# Substitutions in a minibinder against an HTH hxlR-type domain-containing protein

The target is an HTH hxlR-type domain-containing protein.

Target sequence: MTMAESEPMCPERLLLEHVTSRWGTLALIALLDRPHRFGELRREIGSVSEKMLTQTLRTLERDGLVHRDAKPVIPPRVDYSLTALGREAAEQVRDLAHWTERRMAAVERSRGAYDAARV

Starting binder: GPAEREAARRSFQELFERKARRVLRAPPDERERQLDLFRTFRALFAFLFGREFPDLPPRIRALLEDLEREVRQ

Predicted starting complex, target first:
């Protein structure tokens, strides 16, 4: 595989993009904790617009990572939760975040050595 | 611009102070899980928002470090 990928990208790359997107990443982590109503999820993530969060959740639902439960009540209530597959994805994101935190000192030492060698 | 950047930093600070207080007040059987969630969010926000993401105030950081030691007992 030596060529740049065309649009649309291969299915695996699209999934990775969704899982590592700014809002996708944060939605997955918030839902790893517990299910949320839309408004609660917005508050847990912060600074996300309603439009962007809606698009993010729709994408994750289409990927099979998020389950949307629209309750037949008045006023309408919609709850979001992770599927089993979504929990797996969220755990990978969490583990990557933990790895970066744990290893940052080693990375900074390496950066310092590299920069010093080039002066 | 600069005003929008400062507003974003203040908003992130308020968000994470709220999350930190949730961890500090968590029941004993939830503390480890809530601390783990907080650390995960903090690491991801720092990555995703970079220079706009403020450090935690030193006092809040110290309280969380004390809680982390308590949880490990």

All structures and binding outcomes here are computed predictions, not measurements.

Mutant 1. The starting binder, as the first template, receives Arg33Asn/Asp36Tyr/Leu37Arg. Its Arg33 forms a salt bridge with target Asp33, Leu37 packs against that same aspartate, and Asp36 hydrogen-bonds to target His98. Applied to the template, the set is predicted to disfavor binding. Arg37 takes over the salt bridge, Asn33 makes no lasting contact, and Tyr36 lies against target Arg94 and His98. Binder Phe41 loses target Ile29 and Ala30, so the new contacts may come at the expense of nonpolar packing.

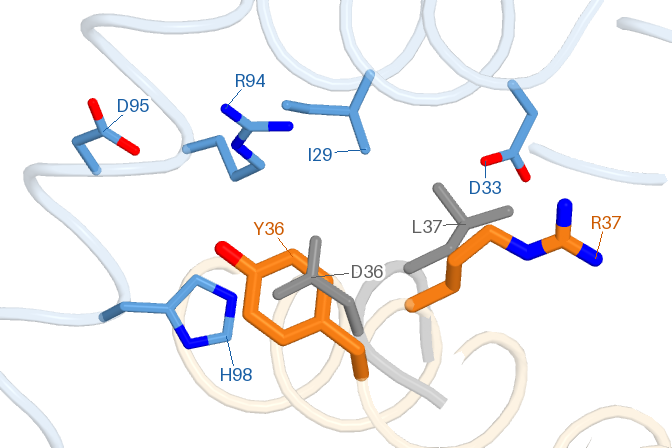
Asp36Tyr and Leu37Arg near target Asp33, Arg94 and His98, with old side chains in gray, new ones in orange and target residues in blue. These views use one predicted model apiece and draw its polar contacts as dashes; the text goes by what most predictions agree on, which may be fewer bonds.

Mutant 2. Ser11Gln/Asp36His/Phe41Met changes a serine that grazes target Ser47, the aspartate bonded to target His98, and a ring covering target Leu26, Ile29 and Ala30. In silico, these substitutions should lower affinity. Gln11 stays marginal, His36 has no steady partner, and Met41 no longer reaches target Leu26. Either the missing hydrogen bond or the thinner cover of this hydrophobic patch could be responsible.

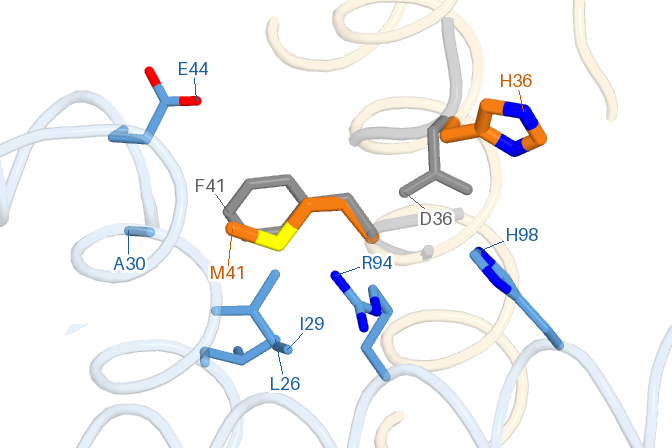
Phe41Met and Asp36His with target Leu26, Ile29, Ala30 and His98.

Mutant 3. Leu48Trp enlarges a residue in the binder's second helix that packs against target Arg22, Thr25 and Leu26 and hydrogen-bonds through its backbone to that arginine. With tryptophan, the modelled binder appears to bind more tightly, and this mutant becomes the template. Trp48 keeps the backbone bond, rests on target Ser21 and Arg22, and hydrogen-bonds to target Thr25, while binder Leu44 picks up target Leu26. The indole probably suits this partly polar site by combining a broad face with an NH donor.

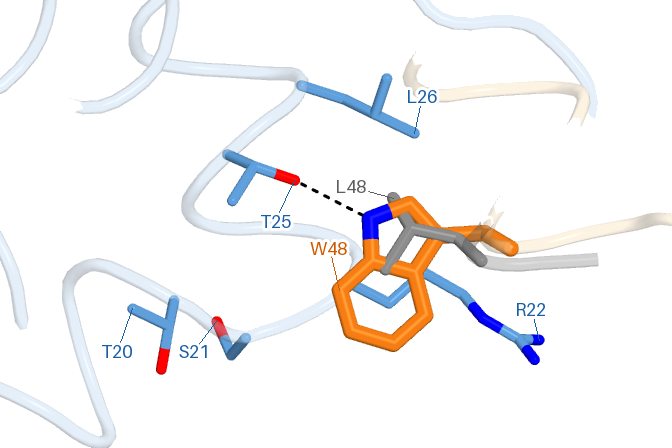
Leu48Trp among target Ser21, Arg22, Thr25 and Leu26.

Mutant 4. Phe45Leu/Phe49Pro replaces two rings in the second helix. Both touch target Leu26, and Phe49 also lies against target Arg22 and Trp23. Predicted binding comes out far weaker than for the template. Leu45 keeps its contact, but Pro49 only brushes target Arg22, and binder Trp48 loses both hydrogen bonds. Proline lacks an aromatic face and a backbone NH, so it may both remove packing and distort the helix, though its effect is not isolated.

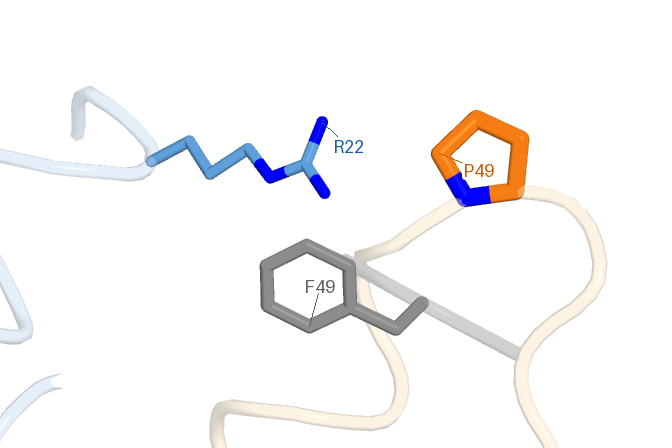
Phe49Pro beside target Arg22, with the old binder laid onto the new pose.

Mutant 5. Ala8Gly/Arg21Glu/Arg42Phe alters two positions in the first helix and one in the second, none in steady contact with the target. The computed verdict is beneficial, and all three are carried forward. The new residues make no steady contact either, so nothing local explains the gain. Elsewhere, binder Phe12, Ala43 and Arg61 gain contacts with target Gly46, Ala97 and Glu101, respectively, while binder Arg18 and Phe45 lose target Arg43 and Leu26. The helices may be settling a little differently.

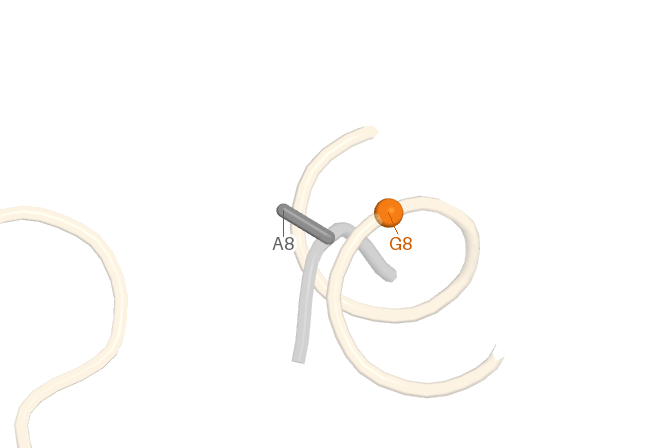
Ala8Gly, with no target residue close enough to be drawn.

Mutant 6. Phe47Tyr/Trp48Leu adds a hydroxyl to a ring with no steady target partner and reverts the tryptophan that meets target Ser21, Arg22 and Thr25. On the template, the pair is predicted to disfavor binding strongly. Tyr47 stays out of contact. Leu48 keeps the backbone bond and touches target Leu26, but gives up the packing on target Ser21 and the hydrogen bond to target Thr25. Given mutant 3, the reversion is the likelier cause, although the tyrosine may contribute.

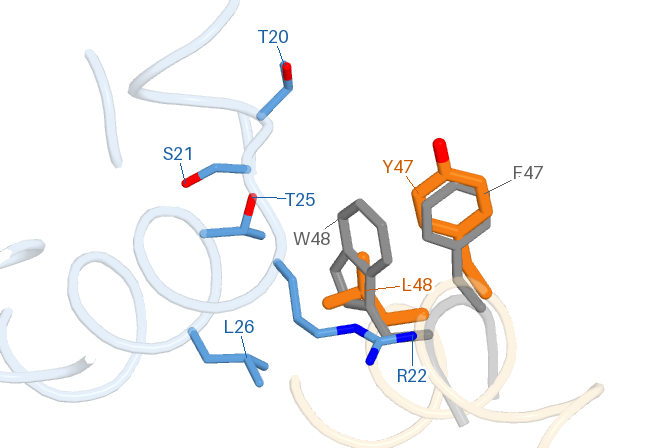
Trp48Leu and Phe47Tyr with target Ser21, Arg22, Thr25 and Leu26.

Mutant 7. Ala43Val adds bulk to a second-helix residue that rests on target Ala97. In silico, it should not alter affinity appreciably, and the template keeps alanine. Val43 reaches target Glu101 as well as Ala97. There seems to be room for a branched side chain here, but the extra contact brings no evident benefit by itself.

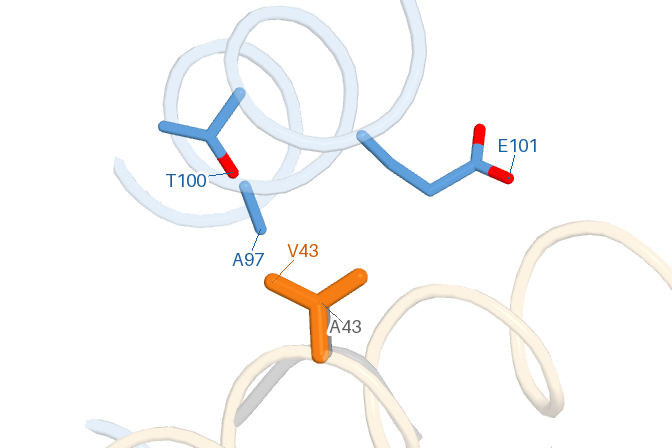
Ala43Val facing target Ala97, Thr100 and Glu101.

Mutant 8. Gln34Tyr/Thr40Asp/Trp48Lys spans much of the second helix. Gln34 hydrogen-bonds to target Asp33, Thr40 packs against target Ile29 and Arg94 and bonds to His98, and Trp48 sits by target Arg22. With these substitutions, the modelled binder appears to bind far less tightly. The prediction finds no reliable placement for it, so new contacts cannot be read. A carboxylate against isoleucine and a lysine beside arginine are both plausible liabilities.

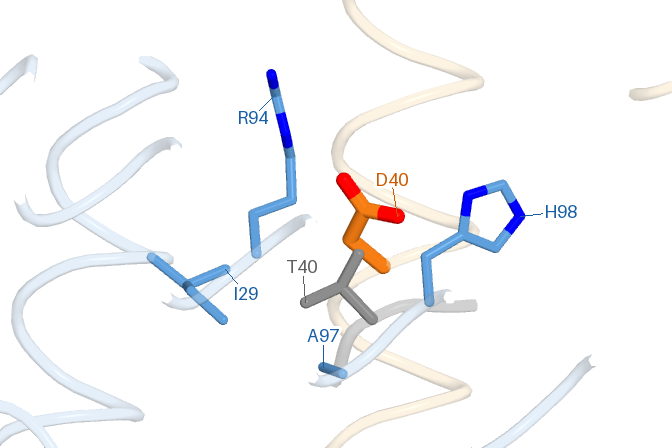
Thr40Asp with target Ile29, Arg94, Ala97 and His98.

Mutant 9. Trp48Asn puts a small amide in place of the indole that covers target Ser21 and Arg22 and bonds to Thr25. Computed binding comes out weaker than for the template. Asn48 preserves both hydrogen bonds and even adds one to the backbone of target Arg22. However, it loses target Ser21, and binder Leu44 loses target Leu26. Hydrogen bonding alone apparently cannot replace the packing that tryptophan supplies.

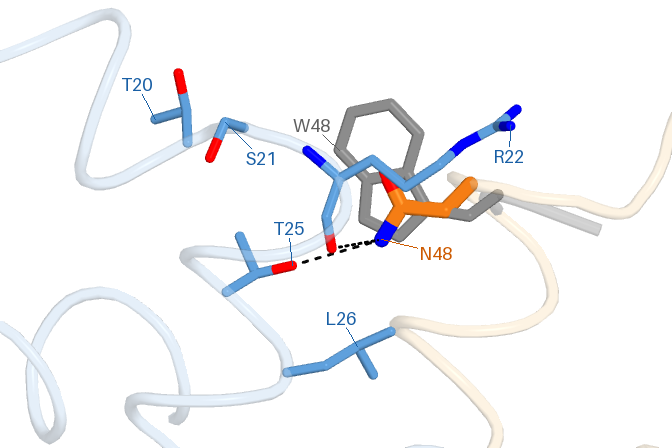
Trp48Asn beside target Ser21, Arg22 and Thr25.

Mutant 10. Leu44Ala/Leu64Phe shrinks a leucine nestled among target Thr25, Leu26, Ile29 and Val93, and enlarges a third-helix leucine that just reaches target Glu101. The predicted verdict is strongly detrimental. Ala44 only skims the site, Phe64 has no steady target contact, and binder Trp48 loses its bond to target Thr25. An underfilled hydrophobic pocket is the most likely explanation, though an effect of Phe64 cannot be excluded.

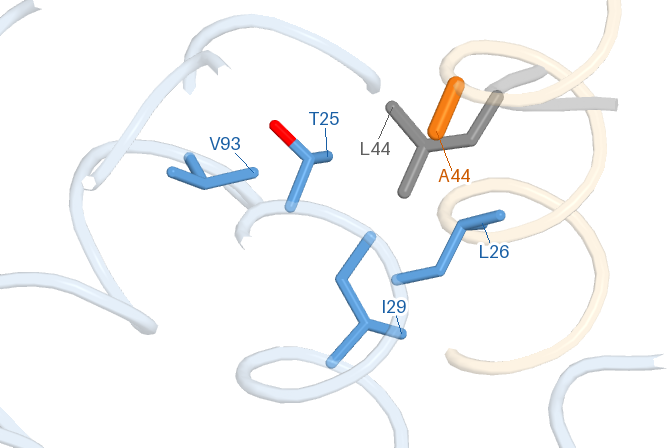
Leu44Ala among target Thr25, Leu26, Ile29 and Val93.

Mutant 11. Arg33Met/Thr40Asn changes the arginine paired with target Asp33 and the threonine that meets target Ile29, Arg94 and His98. Applied to the template, the pair is expected to disfavor binding heavily. Met33 cannot form the salt bridge, and binder Gln34 also lets go of target Asp33. Asn40 keeps the packing but not the hydrogen bond to target His98. These polar losses probably add up, but their shares cannot be separated.

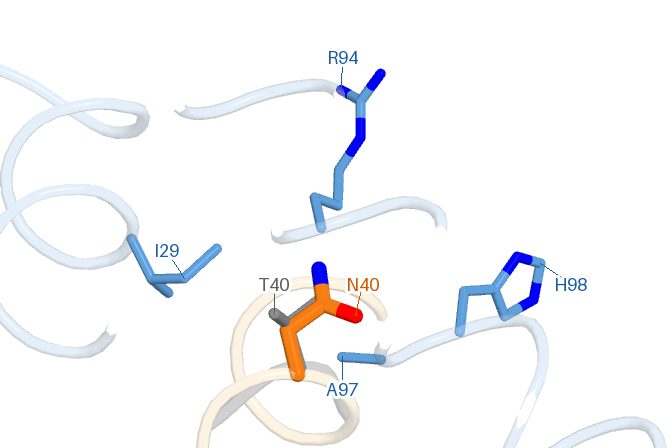
Thr40Asn near target Ile29, Arg94 and His98.

Mutant 12. Phe41Ala trims the ring lying over target Leu26, Ile29 and Ala30 to a methyl group. In silico, this should lower affinity. Ala41 makes no lasting contact, and although binder Trp48 now touches target Leu26, that does not appear to compensate. As a single substitution, it supports the inference that this patch needs a large nonpolar partner.

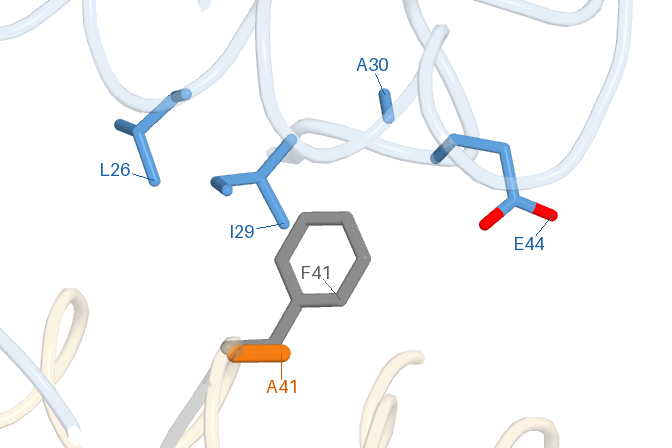
Phe41Ala opposite target Leu26, Ile29 and Ala30.

Mutant 13. In Arg39Ser/Phe49Gln/Leu64Met, the original arginine leans on target Glu101, the leucine grazes it, and the phenylalanine lies against target Arg22 and Trp23. The modelled binder appears to hold the target much less tightly. Ser39 hardly reaches the glutamate, Gln49 and Met64 have no steady partners, and binder Phe12 leaves the target's Gly46 and Ser47 loop. As in mutant 4, losing the ring at position 49 is a plausible cause, but again it is not tested alone.

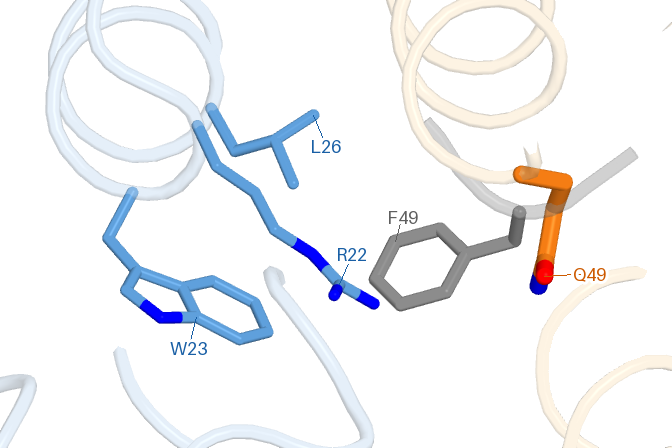
Phe49Gln with target Arg22, Trp23 and Leu26.

Mutant 14. Leu37Phe/Trp48Pro/Phe49Ser changes the leucine against target Asp33 and both aromatic residues around target Arg22. Predicted binding comes out far weaker than for the template. The complex is too uncertain for contacts to be assigned. Removing two adjacent rings while placing proline in the helix probably dismantles this end of the interface, and the part played by Phe37 is unknown.

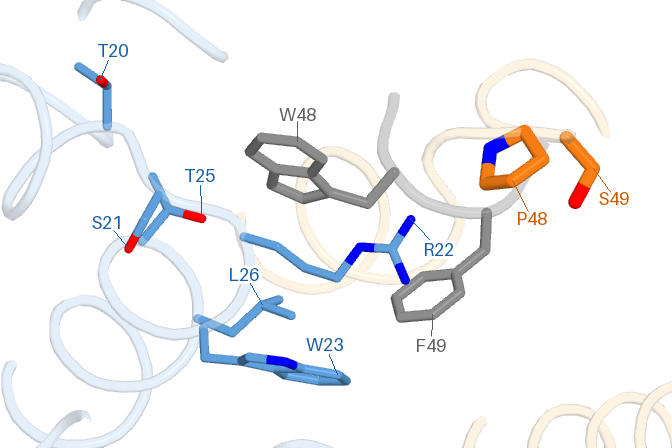
Trp48Pro and Phe49Ser near target Ser21, Arg22, Trp23 and Thr25, with the mutant laid onto the earlier design's pose.

Mutant 15. Leu15Ala/Ala43Val shortens a first-helix leucine that only skirts target Arg43 through Gly46, and enlarges the alanine on target Ala97. The computed verdict is beneficial, and both substitutions enter the template. Ala15 remains peripheral, and Val43 again adds target Glu101, though binder Arg61 loses its salt bridge there. Binder Ser11 and Arg18 gain hydrogen bonds to the backbones of target Ser47 and Arg43, respectively. Since valine alone is neutral, the gain seems to need Ala15, alone or with Val43, perhaps because a smaller side chain lets the first helix approach the target loop.

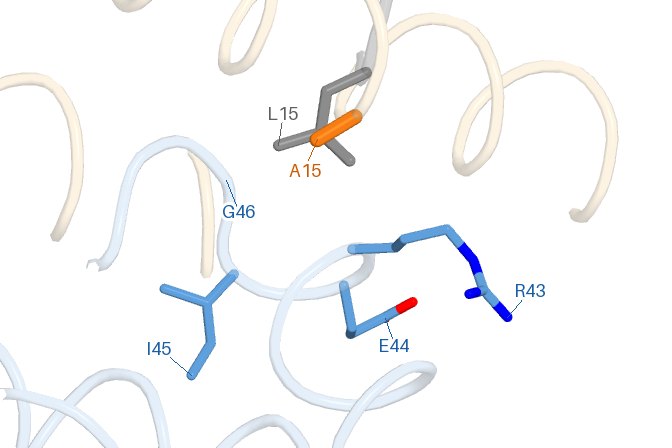
Leu15Ala alongside target Arg43, Glu44, Ile45 and Gly46.

Mutant 16. Phe12Asn/Gln34Tyr/Phe41Ile replaces the ring on target Gly46 and Ser47, the amide bonded to target Asp33, and the ring over target Leu26, Ile29 and Ala30. On the template, the set is predicted to disfavor binding strongly. Asn12 trades packing for hydrogen bonds to target Ser47, Tyr34 scarcely meets the aspartate, and Ile41 keeps only target Ile29. The new polar contacts apparently cannot offset the combined losses.

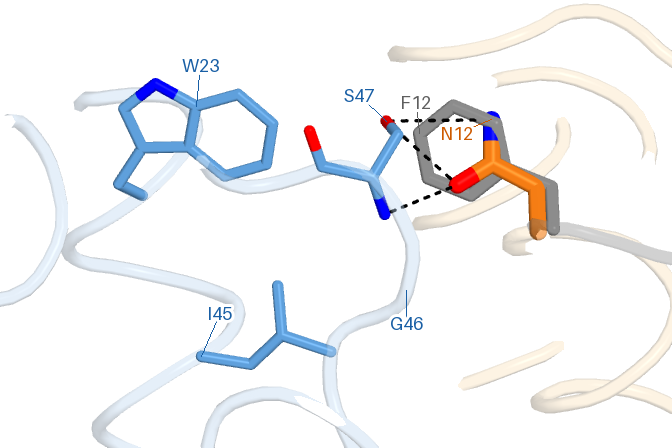
Phe12Asn near target Trp23, Ile45, Gly46 and Ser47.

The best design overall is mutant 15, which carries Ala8Gly/Leu15Ala/Arg21Glu/Arg42Phe/Ala43Val/Leu48Trp. It is predicted to bind far better than the starting binder, with a confidently modelled interface.

Final binder: GPAEREAGRRSFQEAFERKAERVLRAPPDERERQLDLFRTFFVLFAFWFGREFPDLPPRIRALLEDLEREVRQ

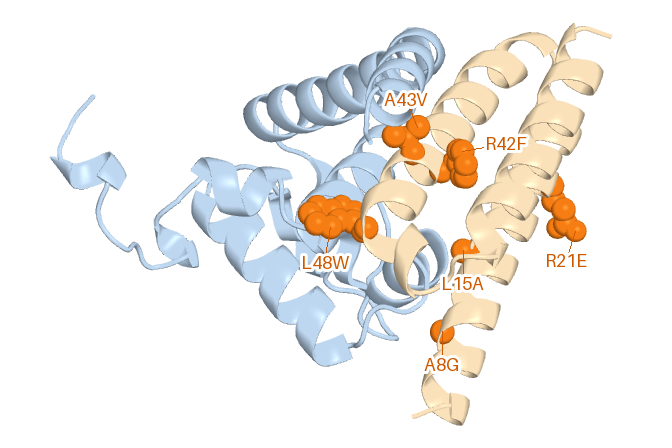
The whole final complex, with the target in pale blue, the binder in pale orange and side chains that differ from the start as orange spheres.

The predictions favor a binder whose second helix lays large nonpolar side chains along the target from Ser21 to Ala30. The firmest evidence is for binder Trp48, which combines broad packing with a hydrogen bond to target Thr25, and binder Phe41, which covers target Leu26, Ile29 and Ala30. Combined substitutions also point to keeping a leucine at binder position 44, reaching target Ile29 and Val93, and an aromatic ring at 49, against target Arg22 and Trp23.

Around this core, the favored design pairs binder Arg33 and Gln34 with target Asp33, binder Lys19 and Arg22 with target Glu44, and binder Arg39 with target Glu101. It keeps a small, uncharged threonine at position 40. Along the first helix, the predictions lean toward phenylalanine at 12 and a small residue at 15, facing the target around Gly46. They argue against shrinking the core side chains or trading their packing for hydrogen bonds and, less directly, against proline at binder positions 48 or 49, aspartate at 40 and lysine at 48.